# Designing a minibinder for a Panagrolaimus arrestin-like protein

The target is an arrestin-like N-terminal domain-containing protein from Panagrolaimus.

Target sequence: MVHVYIVLDTPTAIFQPLSTVSGRVIVENLKPLNVQSISLKVSGKASVKFFRSCGNHTVTYKKSENYIQKRLILWTKKDDEKLSIGSHAYRFKFQLPEKCLPQFNNKIGKIVYKLEAAIDIPWSLNKCKEITINVSPSLDLTKEITLLKPITYVTQEPLNASVSCFQKNSPVQLIISCL

Starting binder sequence: NKKYSLKEKIKLLKKIRKDLKSGKVKNENDLKDAIIEVKDIMEGSEVDNEEYYEILMDVAFLMFKLGVLFKQ

The predicted pose of the binder on its target:
Amino acid sequence: MVHVYIVLDTPTAIFQPLSTVSGRVIVENLKPLNVQSISLKVSGKASVKFFRSCGNHTVTYKKSENYIQKRLILWTKKDDEKLSIGSHAYRFKFQLPEKCLPQFNNKIGKIVYKLEAAIDIPWSLNKCKEITINVSPSLDLTKEITLLKPITYVTQEPLNASVSCFQKNSPVQLIISCL
Amino acid sequence: NKKYSLKEKIKLLKKIRKDLKSGKVKNENDLKDAIIEVKDIMEGSEVDNEEYYEILMDVAFLMFKLGVLFKQ
Repeated sequence: MVHVYIVLDTPTAIFQPLSTVSGRVIVENLKPLNVQSISLKVSGKASVKFFRSCGNHTVTYKKSENYIQKRLILWTKKDDEKLSIGSHAYRFKFQLPEKCLPQFNNKIGKIVYKLEAAIDIPWSLNKCKEITINVSPSLDLTKEITLLKPITYVTQEPLNASVSCFQKNSPVQLIISCL
Repeated sequence: NKKYSLKEKIKLLKKIRKDLKSGKVKNENDLKDAIIEVKDIMEGSEVDNEEYYEILMDVAFLMFKLGVLFKQ
């Protein structure tokens, strides 16, 4: 079989905006494989979603913004060679954009940064592996936030644990309750 | 007892959206004021209008991002 995994040069997987994320995609195969390419998909995305009830129907509203969306080709087959038995390492690096925000996740909205390593093998299901990374505030943003008092909203649980269907679907109320 | 009409609600939300996009909301206090304003606009009868919800969603998304920015 084949195993794919991602090893970051930064063990904590915590990065600041504008910093370089680097590491290796490791492919371990027990037999020669006809690999066409090995790639890494980088995705950083902020998204929100809410639901509104209309009679017996639910209307979903979504909004999203990509901070980074890249596909890095780490290796491409040159000839008719097969990937030999063993362990193979393919280095990668990319820079996070300046405007990316820290990771965040609640009921209404999330900011997620993902790396997906993929092996393209003809006549077979492609093997992939996904990990998440964490983004902290930049030093410049941290200085500005430090000079301003932090937001002290408590977001451990919703403002109203038992909420009517109508109030539960209010997007601003739900966002406020999660901040 | 006076409530905003649908037309007024949409107009006010468009203004808030503009303020959020333009950088007029610079800190957590500005954001708190904007959230209160949106809550006031949303009070009243249920609205059945797609433009209203599209603008409200834009406002909500901008506030979410600013909340994350100012929280840290």

Every structure and outcome here is computed, with a prediction rather than an experiment deciding each verdict.

## The binder's tail and helix 2

Problem 1. Q72, the binder's last residue, rests against target P137. In what direction, if any, would Q72N move predicted binding?

Solution. It stays about where it is, so the starting design remains the running best. The binder repositions, and N72 meets target P102 as well as P137. Either amide seems acceptable here.

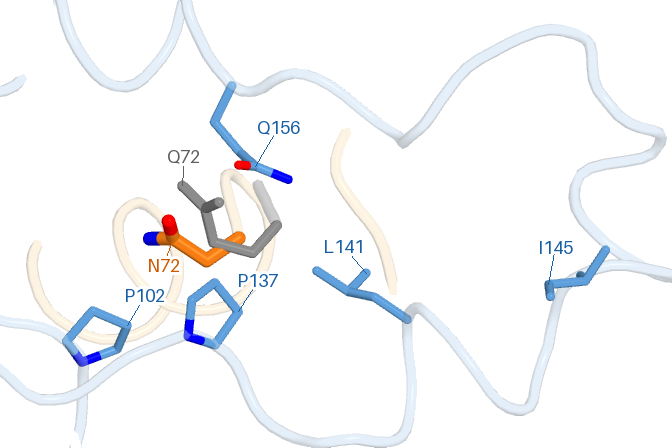
Q72N near target P102 and P137, with the old side chain gray, the new one orange and target residues blue. Throughout, dashed lines are the polar contacts of just the one model drawn; the text goes by what most predictions agree on, which may be fewer bonds.

Problem 2. Binder I35, in helix 2, lies against target I176, while the loop residue E46 grazes target S53. Predicted gain, loss or no change from I35S/E46K?

Solution. Gain, and both edits enter the running best. The binder settles differently, with S35 against target P171 and K46 making no lasting contact. A smaller side chain might let helix 2 seat better, or the charge reversal might help; neither edit can be credited separately.

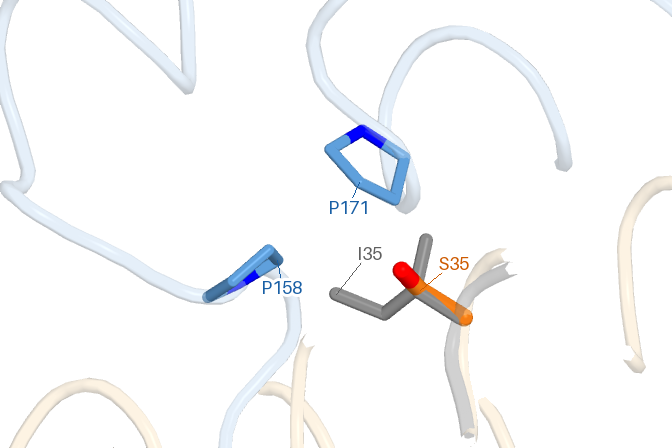
I35S near target P158 and P171, with the old binder overlaid on the new pose.

## Helix 3 and a site on helix 1

Problem 3. Binder K65, in helix 3, forms a salt bridge with target E65 and leans on target L101. How would you characterise the modelled impact of K65F on the bound state?

Solution. It is strongly destabilised, and K65 stays. The variant has no reliably predicted placement, so its contacts cannot be read. Lysine probably suits this spot because it offers a charge for the glutamate and a hydrocarbon stem for the leucine. Phenylalanine has no charge to offer.

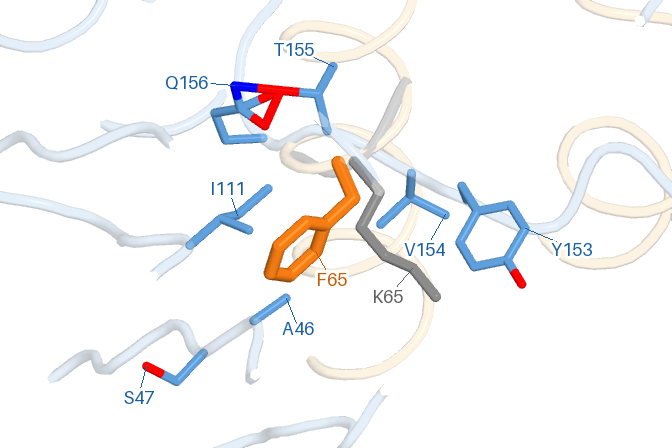
K65F overlaid on the earlier design's pose, near target A46, S47 and I111.

Problem 4. Binder K21, in helix 1, has no persistent contact with the target. Is K21M expected to enhance or reduce affinity?

Solution. It is expected to reduce it, and is dropped. M21 also stays clear of the target, although the binder moves. The contacts do not explain this loss.

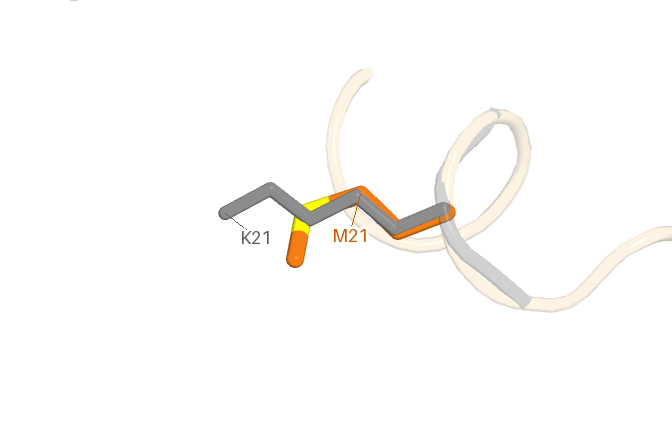
K21M with the old binder overlaid on the new pose and no target residue near enough to draw.

Problem 5. Binder M57, in helix 3, sits against target F50, Y61 and K63. Compared with the running best, does M57L improve predicted binding?

Solution. Yes, greatly, and L57 is carried forward. In an adjusted pose, leucine keeps those partners and reaches target K62. That contact alone is a weak explanation, since methionine also makes it in the starting design. Leucine's branched, less flexible shape may simply fit better among the aromatic rings and lysine stems.

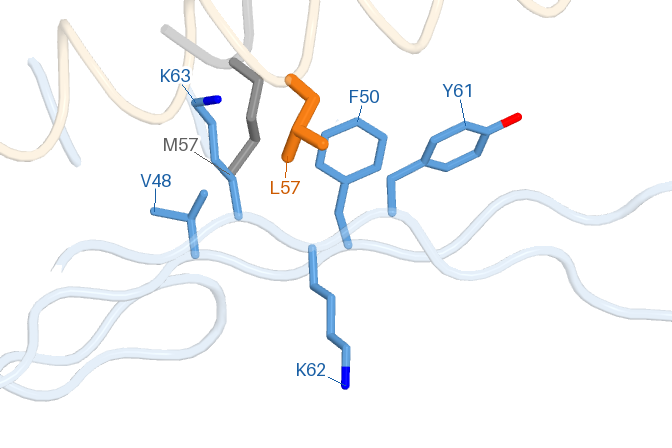
M57L among target V48, F50, Y61, K62 and K63.

Problem 6. In helix 3, binder F61 lies across the target's strands at A46, S47, V48, K63, S64 and E65, while binder K65 contacts target E65 and L101. Is F61W/K65Y predicted to bind more poorly than the running best?

Solution. Yes, far more poorly, and it is discarded. W61 keeps the same neighbours and Y65 still meets L101, but the salt bridge disappears, the binder moves, and its L69 leaves L101. As with K65F, losing the charge is a plausible cause. The tryptophan's own effect is unknown.

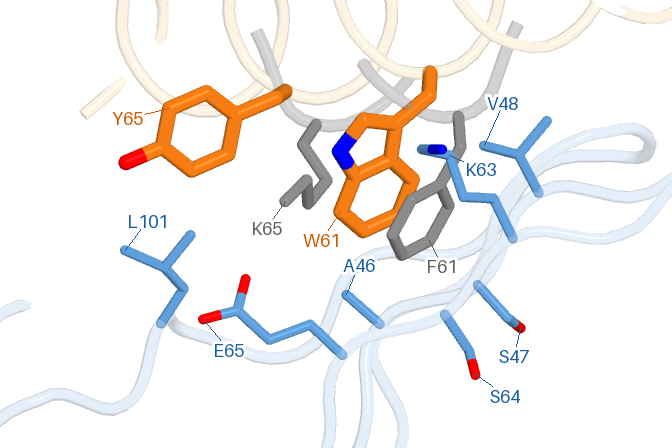
F61W/K65Y with target A46, S47, V48, K63, S64, E65 and L101.

Problem 7. Binder G67, late in helix 3, makes no regular target contact. Which way, if any, would G67A move predicted binding?

Solution. Neither way to speak of, so G67 remains. The added methyl group only brushes target F166. Alanine generally favors helices more than glycine does, but no benefit shows here.

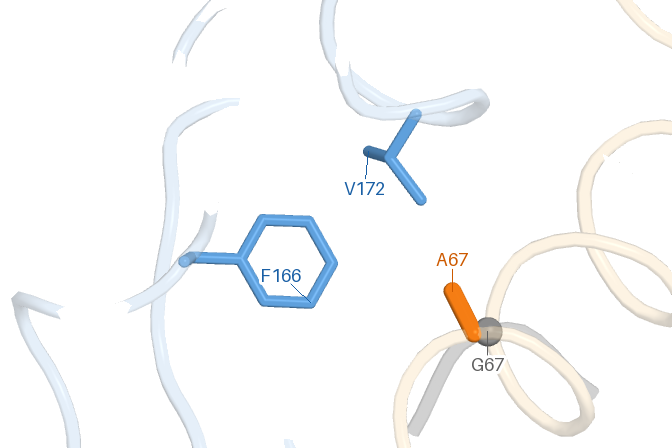
G67A near target F166 and V172.

## Helix 2 and the near end of helix 3

Problem 8. Binder K32, in helix 2, lightly touches P171 and L174 on a target helix. Predicted gain, loss or no change from K32I?

Solution. Essentially no change, and the edit is not kept. I32 makes firmer contact with P171, but this position is probably too peripheral for that to matter.

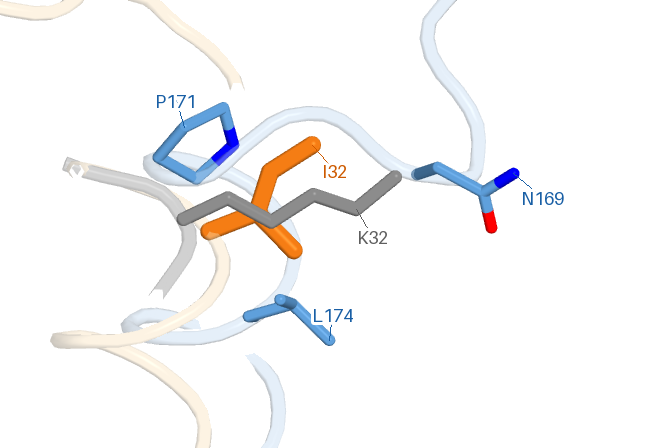
K32I beside target N169, P171 and L174.

Problem 9. Binder E50, early in helix 3, forms a salt bridge with target R52 and both hydrogen-bonds to and rests against target Y61. What does E50K do to the modelled bound state?

Solution. It destabilises it, so E50 stays. The binder shifts and K50 holds no target partner. A carboxylate can pair with arginine and accept a hydrogen bond from tyrosine. Lysine does neither and may be repelled by R52.

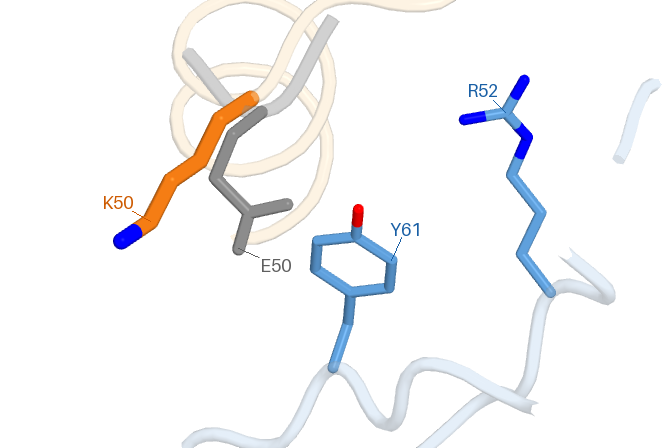
E50K with target R52 and Y61.

Problem 10. Binder L31, in helix 2, rests on target P171, and L56, in helix 3, skims target F50 and L179. Is L31M/L56A expected to be affinity-enhancing or affinity-reducing?

Solution. Expected to be reducing, and both leucines stay. M31 still meets P171, and A56 just reaches target I175 and L179. As the binder resettles, its Y53 picks up L179, but its D48 loses a salt bridge to target R52. That loss may contribute, though the two edits cannot be separated.

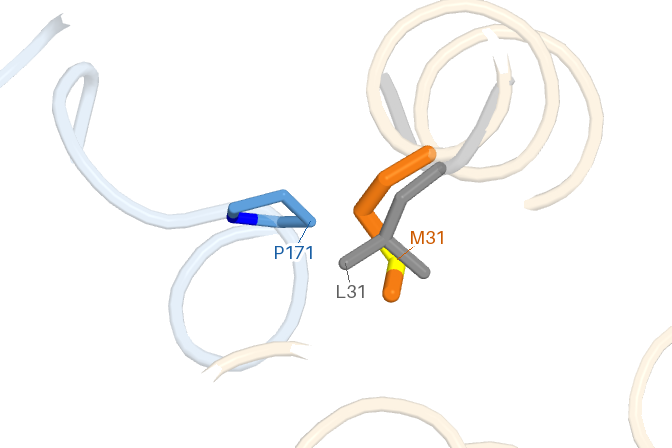
L31M beside target P171, with the old binder overlaid on the new pose.

Problem 11. Binder K32 again starts in light contact with target P171 and L174. Does K32E improve predicted binding over the running best?

Solution. No, it is on a par, and K32 remains. E32 only grazes P171. Positive, negative and hydrophobic side chains all fare similarly, suggesting that little depends on this position.

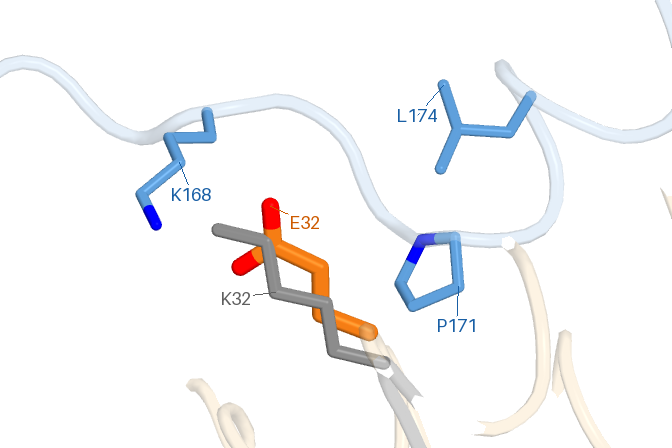
K32E near target K168, P171 and L174.

## The target-facing side of helix 3

Problem 12. Binder V68, near the end of helix 3, nestles among target L101, F104 and I111. Is V68L predicted to be a poorer binder than the running best?

Solution. Yes, poorer, so valine stays. L68 retains only F104, and binder K65 loses its contact with L101. This hydrophobic patch seems to suit compact valine better than the longer leucine.

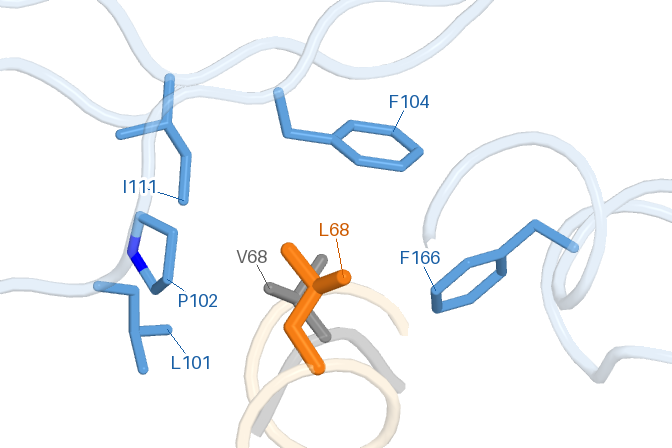
V68L among target L101, P102, F104, I111 and F166.

Problem 13. In helix 3, binder E50 engages target R52 and Y61, and binder M63 lies against target I175. In what direction, if any, would E50W/M63V move predicted binding?

Solution. Sharply downward, and neither edit is kept. In the altered pose, V63 meets target P171, V172 and I175, and binder V38 also reaches I175. However, W50 finds no stable partner, and binder D48 parts from R52 too. Losing both salt bridges probably outweighs the added hydrophobic contact. That agrees with E50K, although M63V may share responsibility.

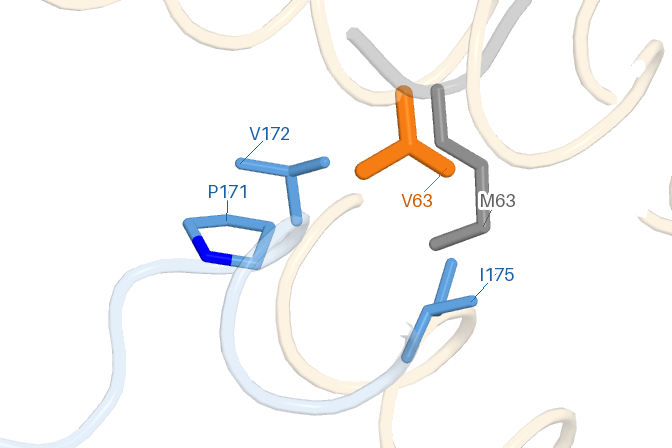
M63V beside target P171, V172 and I175.

Problem 14. Binder L57 sits against target F50, Y61, K62 and K63. Predicted gain, loss or no change from L57D?

Solution. A large loss, so L57 stays. D57 abandons those neighbours for a salt bridge with target R52. Binder D48 and E50 both lose that arginine, and E50 loses its hydrogen bond to Y61. The displaced binder brings its V38 and M63 to target V172, and its M42 to target S170. The new ion pair apparently cannot replace the hydrophobic fit and the polar network it disrupts.

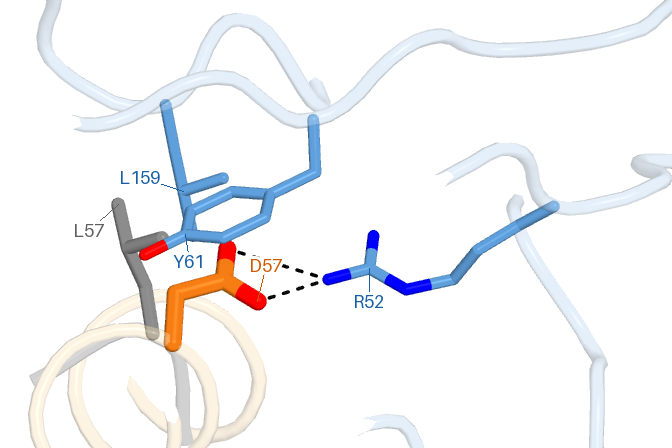
L57D near target R52 and Y61, with the old binder overlaid on the new pose.

Problem 15. Binder G67 has no consistent target partner. How would you characterise the modelled impact of G67F on the bound state?

Solution. It is about unaltered, and glycine remains. With some movement of the binder, F67 contacts target F104, F166, S170 and P171. Why this brings no gain is unclear, but alongside G67A it suggests a position tolerant of very different sizes.

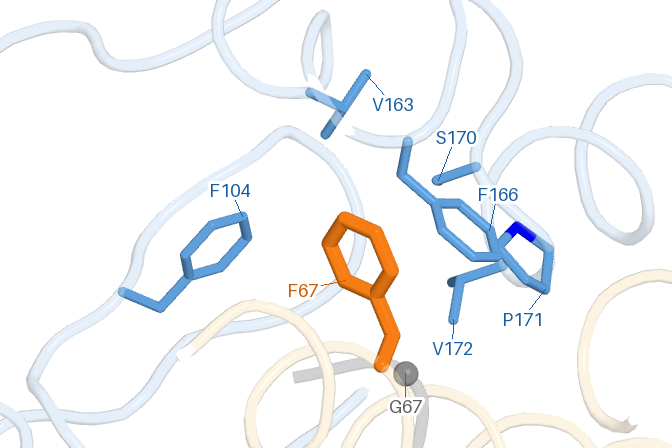
G67F among target F104, F166, S170, P171 and V172.

Problem 16. Binder F64, in helix 3, is surrounded by target V48, F104, G109, K110, I111 and V172. Is F64S expected to enhance or reduce affinity?

Solution. It is expected to reduce it greatly, and is dropped. S64 has only glancing contact with V48 and V172. The binder moves, bringing its V38 to target I175 and its M63 to target P171. A small polar side chain probably leaves this largely hydrophobic pocket unfilled.

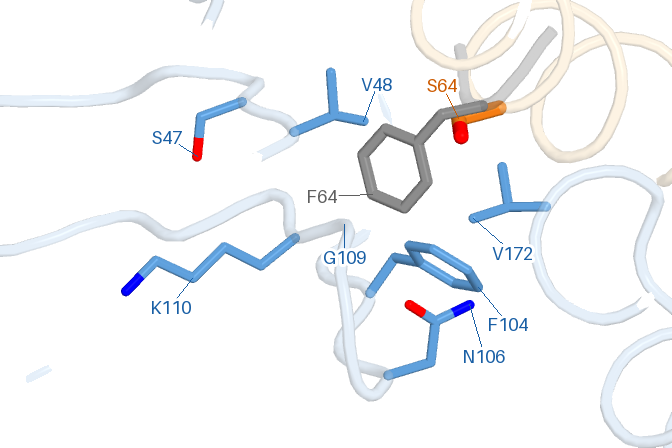
F64S with target V48, F104, G109, K110 and V172.

Problem 17. Binder A60, midway along helix 3, only just reaches target I175. Compared with the running best, does A60I improve predicted binding?

Solution. Yes, and it becomes the running best. I60 lies against both target F50 and I175, and binder Y53 gains contact with F50. The larger hydrophobic side chain likely fills spare room between the target's strand and helix.

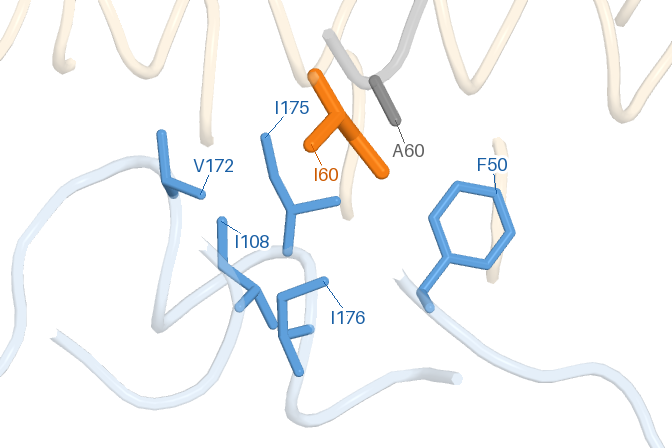
A60I among target F50, I108, V172, I175 and I176.

## The whole interface

The best design overall carries I35S/E46K/M57L/A60I. It is predicted to bind far better than the starting design, and its interface is modelled with confidence.

Final binder sequence: NKKYSLKEKIKLLKKIRKDLKSGKVKNENDLKDASIEVKDIMEGSKVDNEEYYEILLDVIFLMFKLGVLFKQ

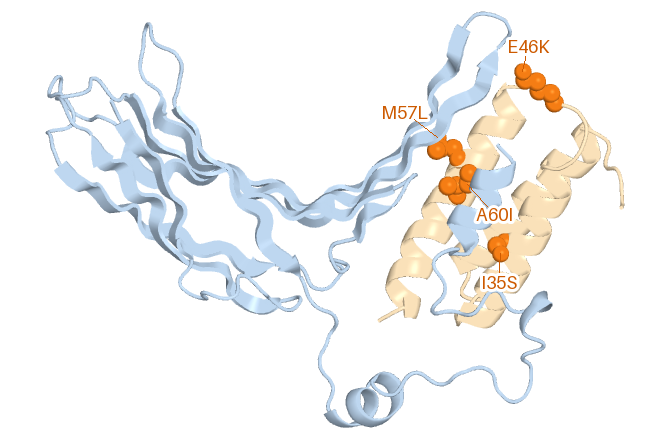
The final complex, with the target pale blue, the binder pale orange and side chains that differ from the start shown as orange spheres.

The predictions favor a binder whose helix 3 lays well-fitted hydrophobic side chains along the target's strands. They favor leucine at 57 against target F50 and Y61, isoleucine at 60 between target F50 and I175, phenylalanine at 64 beside target V48, F104 and I111, and compact valine at 68. Binder F61 also covers a broad strand surface, though it is never varied alone.

Around this core, the predictions favor complementary charges: glutamate at binder 50 for target R52 and Y61, and lysine at binder 65 for target E65. Binder D48 and D58 add salt bridges to target R52 and K63, respectively. Helix 2 lines the target's helical stretch from P171 to C178, with serine at 35 and the loop lysine at 46 supported only as a pair.

Binder positions 32, 67 and 72 tolerate the substitutions tried, and extra contacts there bring no predicted gain. The predictions argue against giving up the charges at 50 and 65, placing aspartate at 57 or serine at 64, lengthening 68 to leucine and, for unexplained reasons, putting methionine at 21.